User: The target is a bacterial helix-turn-helix transcriptional regulator.

Target sequence: MARINAKALHEQAMRDDPEYRREYEALEEEYNLVEAMLDARQQAGLTQAQVAERMGVKQPVVAKMEGGKSNVSLDTLKRYAKATGTKIKVEFTRV

Starting nanobody, numbered sequentially: DVQLQASGGGSVQAGGSLRLSCVASQNISSFKGLGWYRQVPGSQRERVALIFRGGYLYAGSVEGRFTISRDNAKNSIYLQMNNLKPEDSAVYYCRALGDNFYWGQGTQVTVSS

Co-folded model of the target and the binder:
Amino acid sequence: MARINAKALHEQAMRDDPEYRREYEALEEEYNLVEAMLDARQQAGLTQAQVAERMGVKQPVVAKMEGGKSNVSLDTLKRYAKATGTKIKVEFTRV
Amino acid sequence: DVQLQASGGGSVQAGGSLRLSCVASQNISSFKGLGWYRQVPGSQRERVALIFRGGYLYAGSVEGRFTISRDNAKNSIYLQMNNLKPEDSAVYYCRALGDNFYWGQGTQVTVSS
């Protein structure tokens, strides 16, 4: 749904198609989270398996979180942050 | 592990175009994300354009002017940059998302007024 067949249609869809815009923004938010998680793990020098061990889950669970599109609970994100030696900061920005 | 080699930078007048290329050492179809970032001296790297899970994401400052694309057969991603402005001058890096993030070497883009 967030895929674009042609570049020219992207700009028009952002202006004219609320569903496309909503999906684009959701994809961007997913990427933001994935990037933050991977950066945290890589900076800690840990593998997916090592994070999974610290979290008490199987490695595929961590792999799925880091690939996006997973409905990750706040509790699970807090455990990931603890496993990687980080804390979560949340901001709501006014639109 | 994964090696990414960026090329295609250079000097161009404002309003001009450049096409950046990034060649991966392995099959890019296995990566969940591929993208371009840029950095000016004294600043952090910023996102420019991304392919992530079949979707395309662009920084607002380049929307409509830059296009990211890929060619899986050539293990390459590209950034077509049109209507270049002096503020686009930076070192451009490609990045791949697999089990980890991997960075490519930078290629310098210089846009003069």
């Amino acid at each position: 749904m967030a895929r674009i067949n042609a570049k020219a249609l992207h700009e028009q869809a952002m202006r004219d198609d609320p569903e496309y815009r909503r999906e684009y923004e959701a994809l961007e938010e997913e990427y933001n989270l994935v990037e933050a998680m991977l950066d945290a793990r890589q900076q800690a020098g840990l593998t997916q398996a090592q994070v999974a061990e610290r979290m008490g889950v199987k490695q595929p669970v961590v792999a799925k979180m880091e690939g996006g599109k997973s409905n990750v609970s706040l509790d699970t994100l807090k455990r990931y942050a603890k496993a990687t030696g980080t804390k979560i900061k949340v901001e709501f920005t006014r639109v | 592990d994964v090696q990414l080699q960026a090329s295609g930078g250079g000097s161009v007048q404002a309003g001009g175009s450049l096409r950046l290329s990034c060649v991966a050492s392995q099959n890019i179809s296995s990566f969940k994300g591929l993208g371009w970032y840029r950095q000016v001296p004294g600043s952090q790297r910023e996102r420019v354009a991304l392919i992530f899970r079949g979707g395309y994401l662009y920084a607002g400052s380049v929307e409509g002017r830059f296009t990211i694309s890929r060619d899986n057969a050539k293990n390459s991603i590209y950034l077509q940059m049109n209507n270049l402005k002096p503020e686009d001058s930076a070192v451009y890096y490609c990045r791949a998302l697999g089990d980890n993030f991997y960075w490519g070497q930078g290629t310098q883009v210089t846009v003069s007024s």

Reply: All structures and outcomes here are model predictions, untested by experiment.

User: What is your verdict on F52Y+L57Y+N100D: a help, a hindrance, or neither for binding?

Reply: A predicted help, so this becomes the baseline. In CDR2, Y52 keeps phenylalanine's contacts with target L27, E30 and Y31, and adds a hydrogen bond to E30. Y57 gives up target L27, stays against Y24 and E28, and hydrogen-bonds to Y24's backbone. In CDR3, D100 turns a hydrogen bond with target R41 into a salt bridge. Each looks sensible, but this round cannot divide the credit.

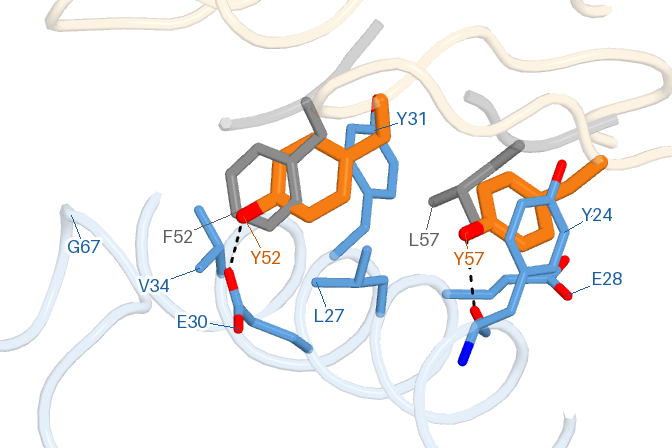
F52Y and L57Y near target Y24, E28, E30 and Y31, with old side chains gray, new ones orange and target residues blue. Throughout, dashed lines are the polar contacts of just the one model drawn; the discussion ignores those that don't recur across predictions.

User: Is L50I+Y56L+R95L an improvement over the baseline?

Reply: No, it's a large predicted step backward. The variant cannot be placed reliably. In the baseline, CDR2's L50 rests on target Y31, Y56 bonds to target Y24 through its backbone, and CDR3's R95 pairs with target E35 and D39. Leucine cannot form those salt bridges, one possible cause.

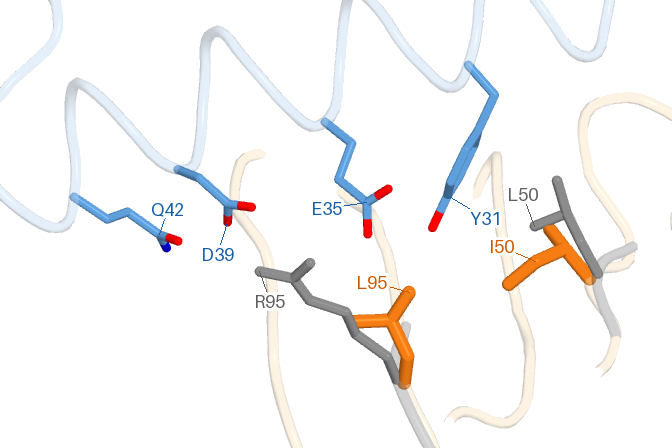
R95L and L50I laid onto the earlier pose, near target Y31, E35 and D39.

User: Is Y52D harmful or helpful?

Reply: Very harmful, the model suggests. The binder adopts a different pose, with D52 meeting target R41 and Q42 instead of L27, E30 and Y31. A short, acidic side chain probably suits neither that nonpolar surface nor the charge of E30, and its new salt bridge to R41 does not compensate.

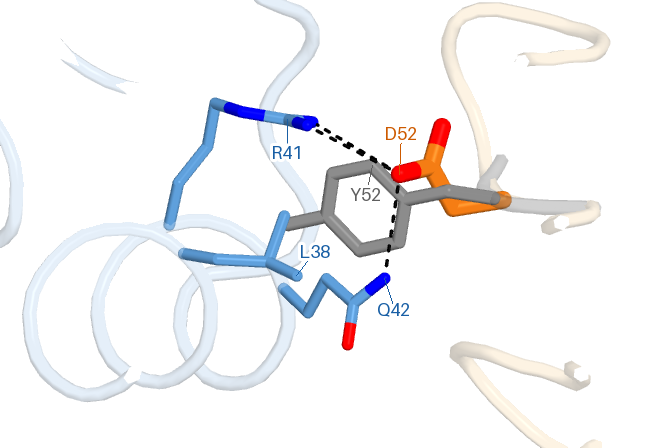
Y52D near target L38, R41 and Q42, with the old binder laid onto the new pose.

User: Does G55Y+Y57S+D99V help, hinder, or do neither?

Reply: It's predicted to hinder greatly. In CDR2, Y55 reaches target Y20, E23, Y24 and L27, where glycine only grazed Y24. However, S57 trades tyrosine's hold on target Y24 and E28 for a hydrogen bond to Y31, and the pose shifts. CDR3's position 99 remains peripheral. Losing the ring at 57 may outweigh the added contacts.

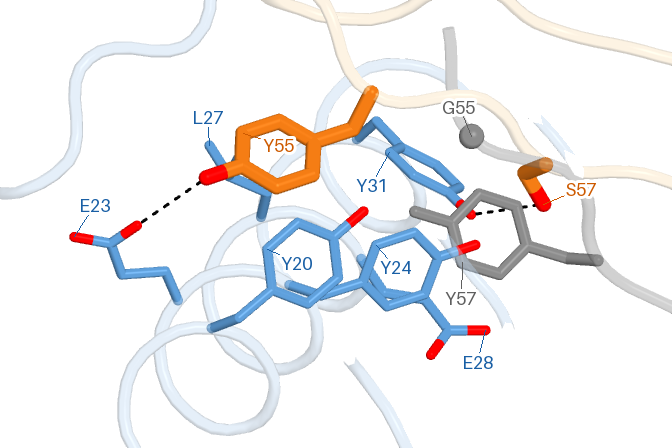
Y57S and G55Y near target Y20, E23, Y24, E28 and Y31.

User: Does Y52V improve on the baseline?

Reply: No, it's computed to be far worse, with no dependable pose. Valine is hydrophobic but probably too short to span target L27, E30 and Y31, and it cannot hydrogen-bond to E30. Nonpolar character alone seems insufficient here.

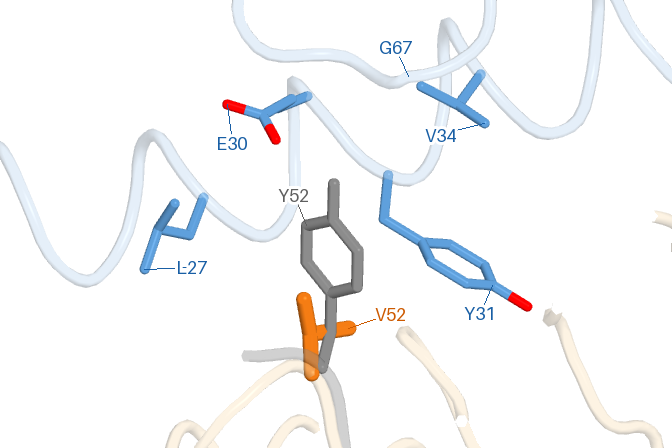
Y52V laid onto the earlier pose, near target L27, E30 and Y31.

User: Is Y57V harmful or helpful?

Reply: Very harmful, by prediction. Valine still touches target Y24 and E28, but the hydrogen bond to Y24's backbone disappears, and binder E63 comes near the like-charged target E11. Tyrosine's broad ring and hydroxyl may both matter.

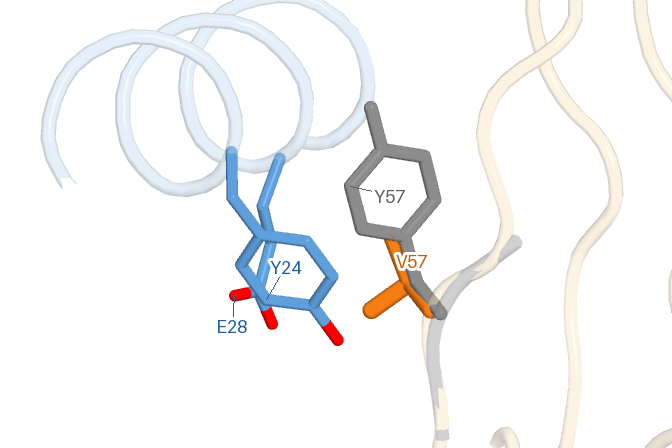
Y57V near target Y24 and E28, with the old binder laid onto the new pose.

User: What's the verdict on G33V?

Reply: A predicted hindrance. This CDR1 glycine has no steady target contact, whereas valine reaches target Y31. Meanwhile, binder L97 moves from Y31 to target L38, and binder D100 no longer rests against Q42. The added bulk may disturb CDR3.

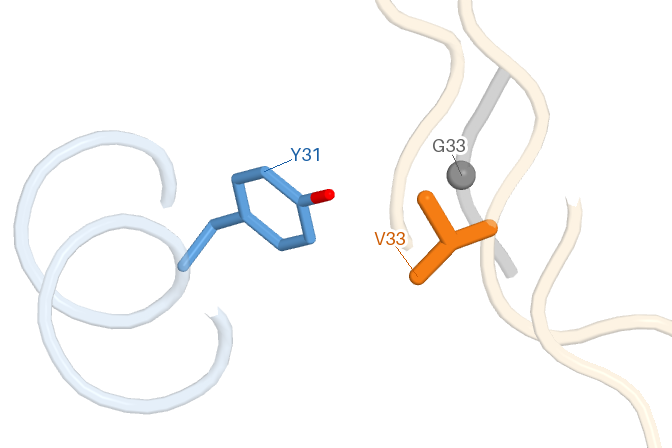
G33V beside target Y31.

User: Is R53D an improvement?

Reply: No, it's predicted to be on par, and the baseline stays. CDR2's R53 forms a salt bridge with target E30 and bonds to G67's backbone, but also lies near the positive target K69. Aspartate loses all this and merely brushes target L27. Relief from repulsion may offset the lost bonds.

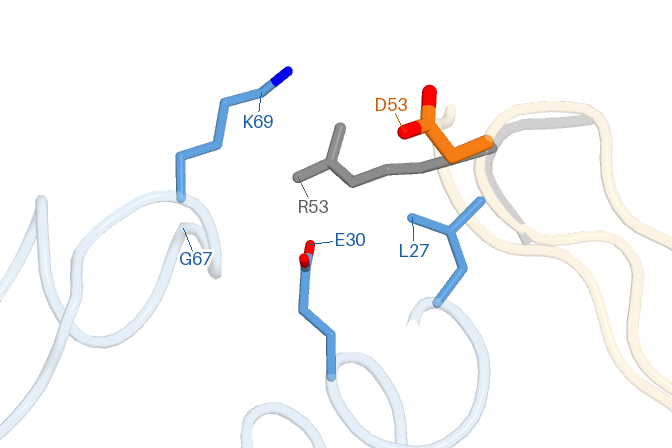
R53D near target L27, E30, G67 and K69.

User: Is R95H+D100Y harmful or helpful?

Reply: Severely harmful in the model, which finds no trustworthy pose. Both substitutions remove CDR3 charges that complement the target: R95 pairs with E35 and D39, and D100 with R41. Histidine is shorter and mostly neutral, and tyrosine is uncharged, so either could be responsible.

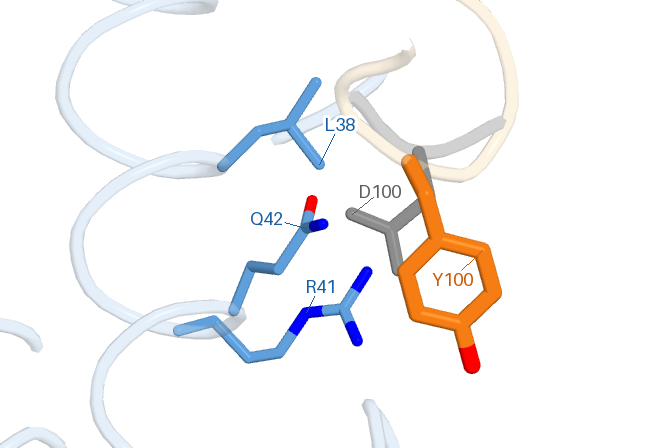
D100Y near target L38, R41 and Q42.

User: How would you judge G33S+L50N+Y56F for binding?

Reply: Neither help nor hindrance, by prediction, so it isn't kept. Binder S33 skims target E35, N50 adds a hydrogen bond while retaining leucine's contact with target Y31, and F56 preserves the backbone bond to target Y24. The pose shifts, and framework Y37 loses its own bond to Y31, so gains and losses may cancel.

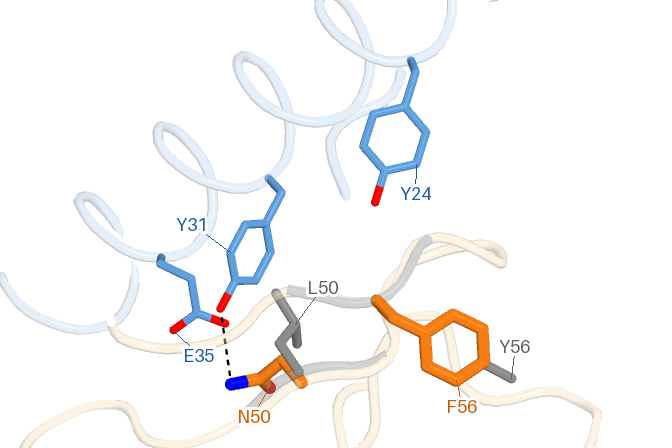
L50N and Y56F near target Y24, Y31 and E35, with the old binder laid onto the new pose.

User: Does Y56F+Y57V+F101W beat the baseline?

Reply: No, it's a major predicted setback. Binder F56 keeps its backbone bond and reaches target A6, but V57 again loses the bond to target Y24. In CDR3, W101 retains only target L38, whereas phenylalanine also met Y31, E35 and Q42. Y57V was very damaging alone and could explain the result.

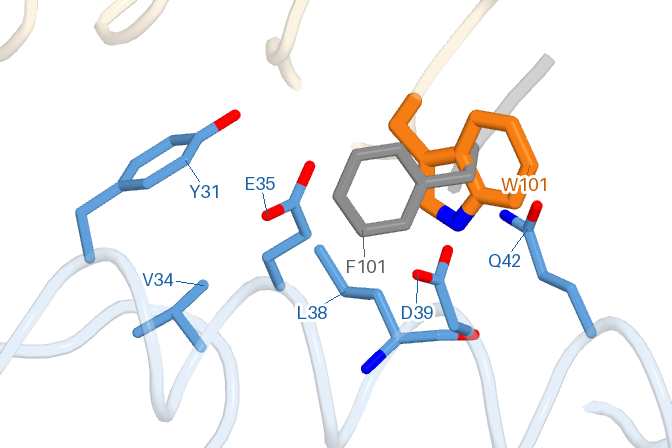
F101W near target Y31, E35, L38 and Q42.

User: Is Y52P+G55D+Y56R harmful or helpful?

Reply: Very harmful, according to the model, and the pose is uncertain. Proline removes the binder's ring from target L27, E30 and Y31 and constrains CDR2, while the other substitutions put charges near target Y24. Earlier results make position 52 a suspect, without isolating it.

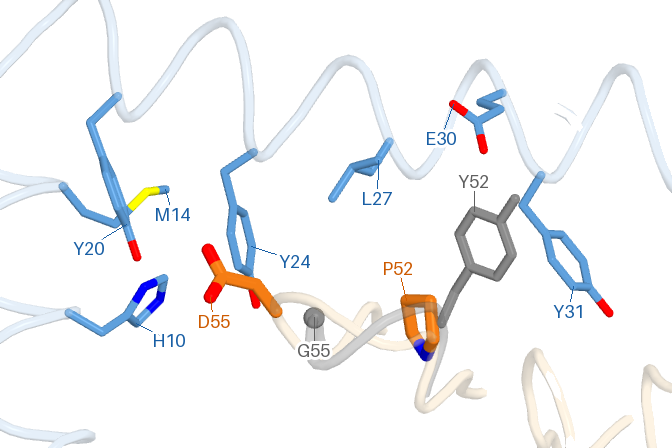
Y52P and G55D laid onto the earlier pose, near target Y24, L27, E30 and Y31.

User: Is G55S a help, a hindrance, or neither?

Reply: A predicted help, and it joins the baseline. Where glycine hardly reached target Y24, serine settles against it. A small side chain seems to fill spare room without disrupting neighboring contacts.

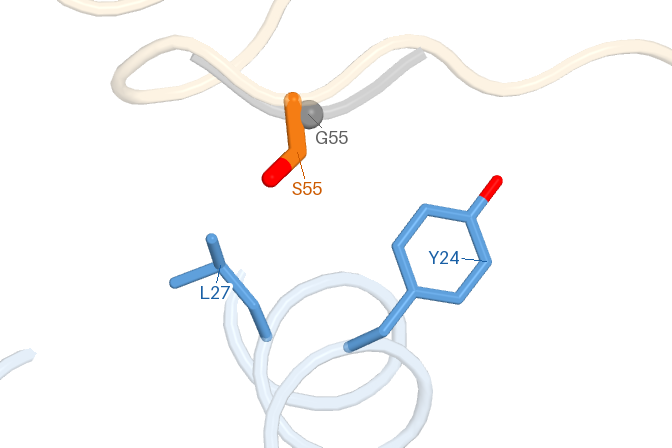
G55S near target Y24 and L27.

User: Is R53N+Y56F+D99R better than this baseline?

Reply: No, it's a predicted step backward. Binder N53 keeps target L27 but loses E30, G67 and K69, while F56 retains its backbone bond. R99 loses aspartate's faint contact with target L38 and R41, and neighboring D100 loses its hydrogen bond to target Q42. Since R53D was tolerated, the missing E30 salt bridge is an unconvincing explanation by itself.

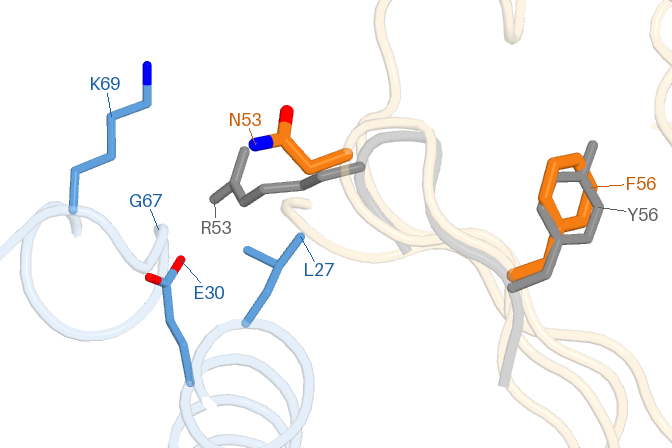
R53N and Y56F, with target L27, E30, G67 and K69.

User: Is L50I+Y52L harmful or helpful?

Reply: Strongly harmful, the predictions say, with no reliable placement. Isoleucine changes the binder's shape against target Y31, and leucine lacks the flat ring and hydroxyl that Y52 presents to target L27, E30 and Y31. This fits a need for an aromatic residue at 52, though L50I may contribute.

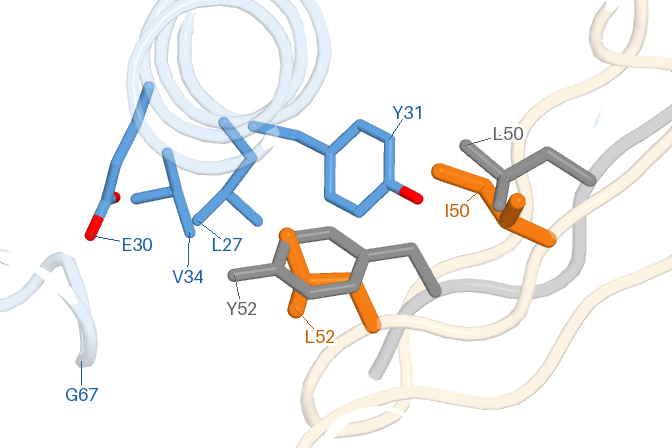
Y52L and L50I near target L27, E30 and Y31.

User: What's your verdict on K32N+R53K?

Reply: A predicted help, and both enter the baseline. In CDR1, binder N32 hydrogen-bonds to the backbone of target G67, which lysine only skirted. Binder K53 keeps target L27 and the E30 salt bridge, switches its backbone partner from G67 to G68, and no longer crowds K69. Less repulsion may help, though neither substitution is isolated. CDR3 adjusts too, with R95 giving up target E35 and touching L38.

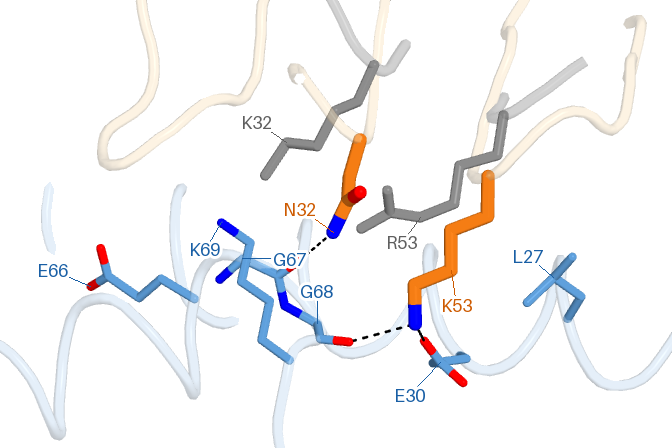
R53K and K32N near target L27, E30, G67, G68 and K69.

User: Is S55P an improvement?

Reply: No, it's predicted to be worse. Proline keeps serine's contact with target Y24 and adds L27, while binder R95 swaps target L38 for E35. These contacts don't explain the decline; proline's rigid backbone may suit CDR2 poorly.

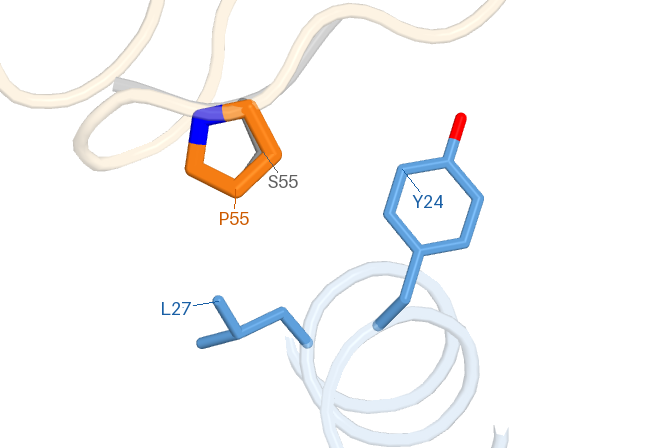
S55P near target Y24 and L27.

User: Is Y52G+Y56M+R95K harmful or helpful?

Reply: Very harmful in the predictions, which cannot settle on a pose. Glycine strips away the ring covering target L27, E30 and Y31. Methionine replaces another ring near target Y24, and lysine keeps arginine's charge but may not reach target D39 as well. Losing Y52 is a plausible cause, though not isolated.

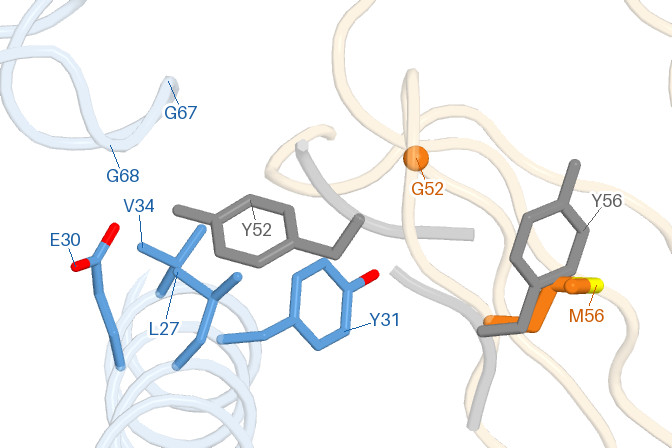
Y52G and Y56M laid onto the earlier pose, near target L27, E30 and Y31.

User: Does G98D+F101W help, hinder, or do neither?

Reply: It's expected to hinder. CDR3's D98 only brushes target G67 and K69, adding little over glycine. W101 keeps target L38 but trades R41 and Q42 for Y31, V34 and E35. Binder R95 and L97 lose target L38, and W103 loses its bond to Q42, so the larger ring may displace its neighbors.

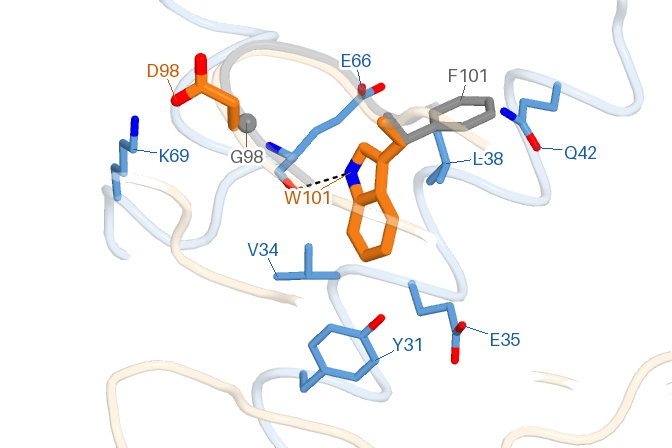
F101W and G98D near target Y31, V34, E35, L38 and K69.

User: Which design is best overall, and what does this target want?

Reply: The best carries K32N+F52Y+R53K+G55S+L57Y+N100D. It is predicted to bind far better than the start, with a confidently modelled interface.

Final sequence: DVQLQASGGGSVQAGGSLRLSCVASQNISSFNGLGWYRQVPGSQRERVALIYKGSYYYAGSVEGRFTISRDNAKNSIYLQMNNLKPEDSAVYYCRALGDDFYWGQGTQVTVSS

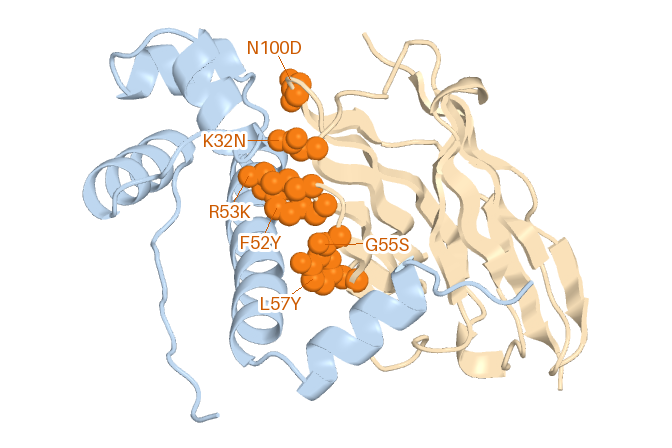
The final complex, with the target pale blue, the binder pale orange and side chains changed from the start as orange spheres.

The predictions favor tyrosines at binder positions 52 and 57, covering the target's helical surface from Y24 to Y31 and supplying hydrogen bonds. Beside them, they favor a small serine at 55, while 56 bonds through its backbone. Framework Y37 and R47 engage target Y31 and E35, although neither was varied.

In CDR3, the favored design pairs R95 with target D39 and D100 with target R41, and sets L97 and F101 against target L38. Near target G67 and G68, the predictions favor binder N32 together with K53, though a positive charge at 53 appears optional.

They argue against nonaromatic residues at 52, small ones at 57, valine at 33 and proline at 55. Replacing R95 or enlarging F101 also looks risky, but that evidence comes only from combined substitutions.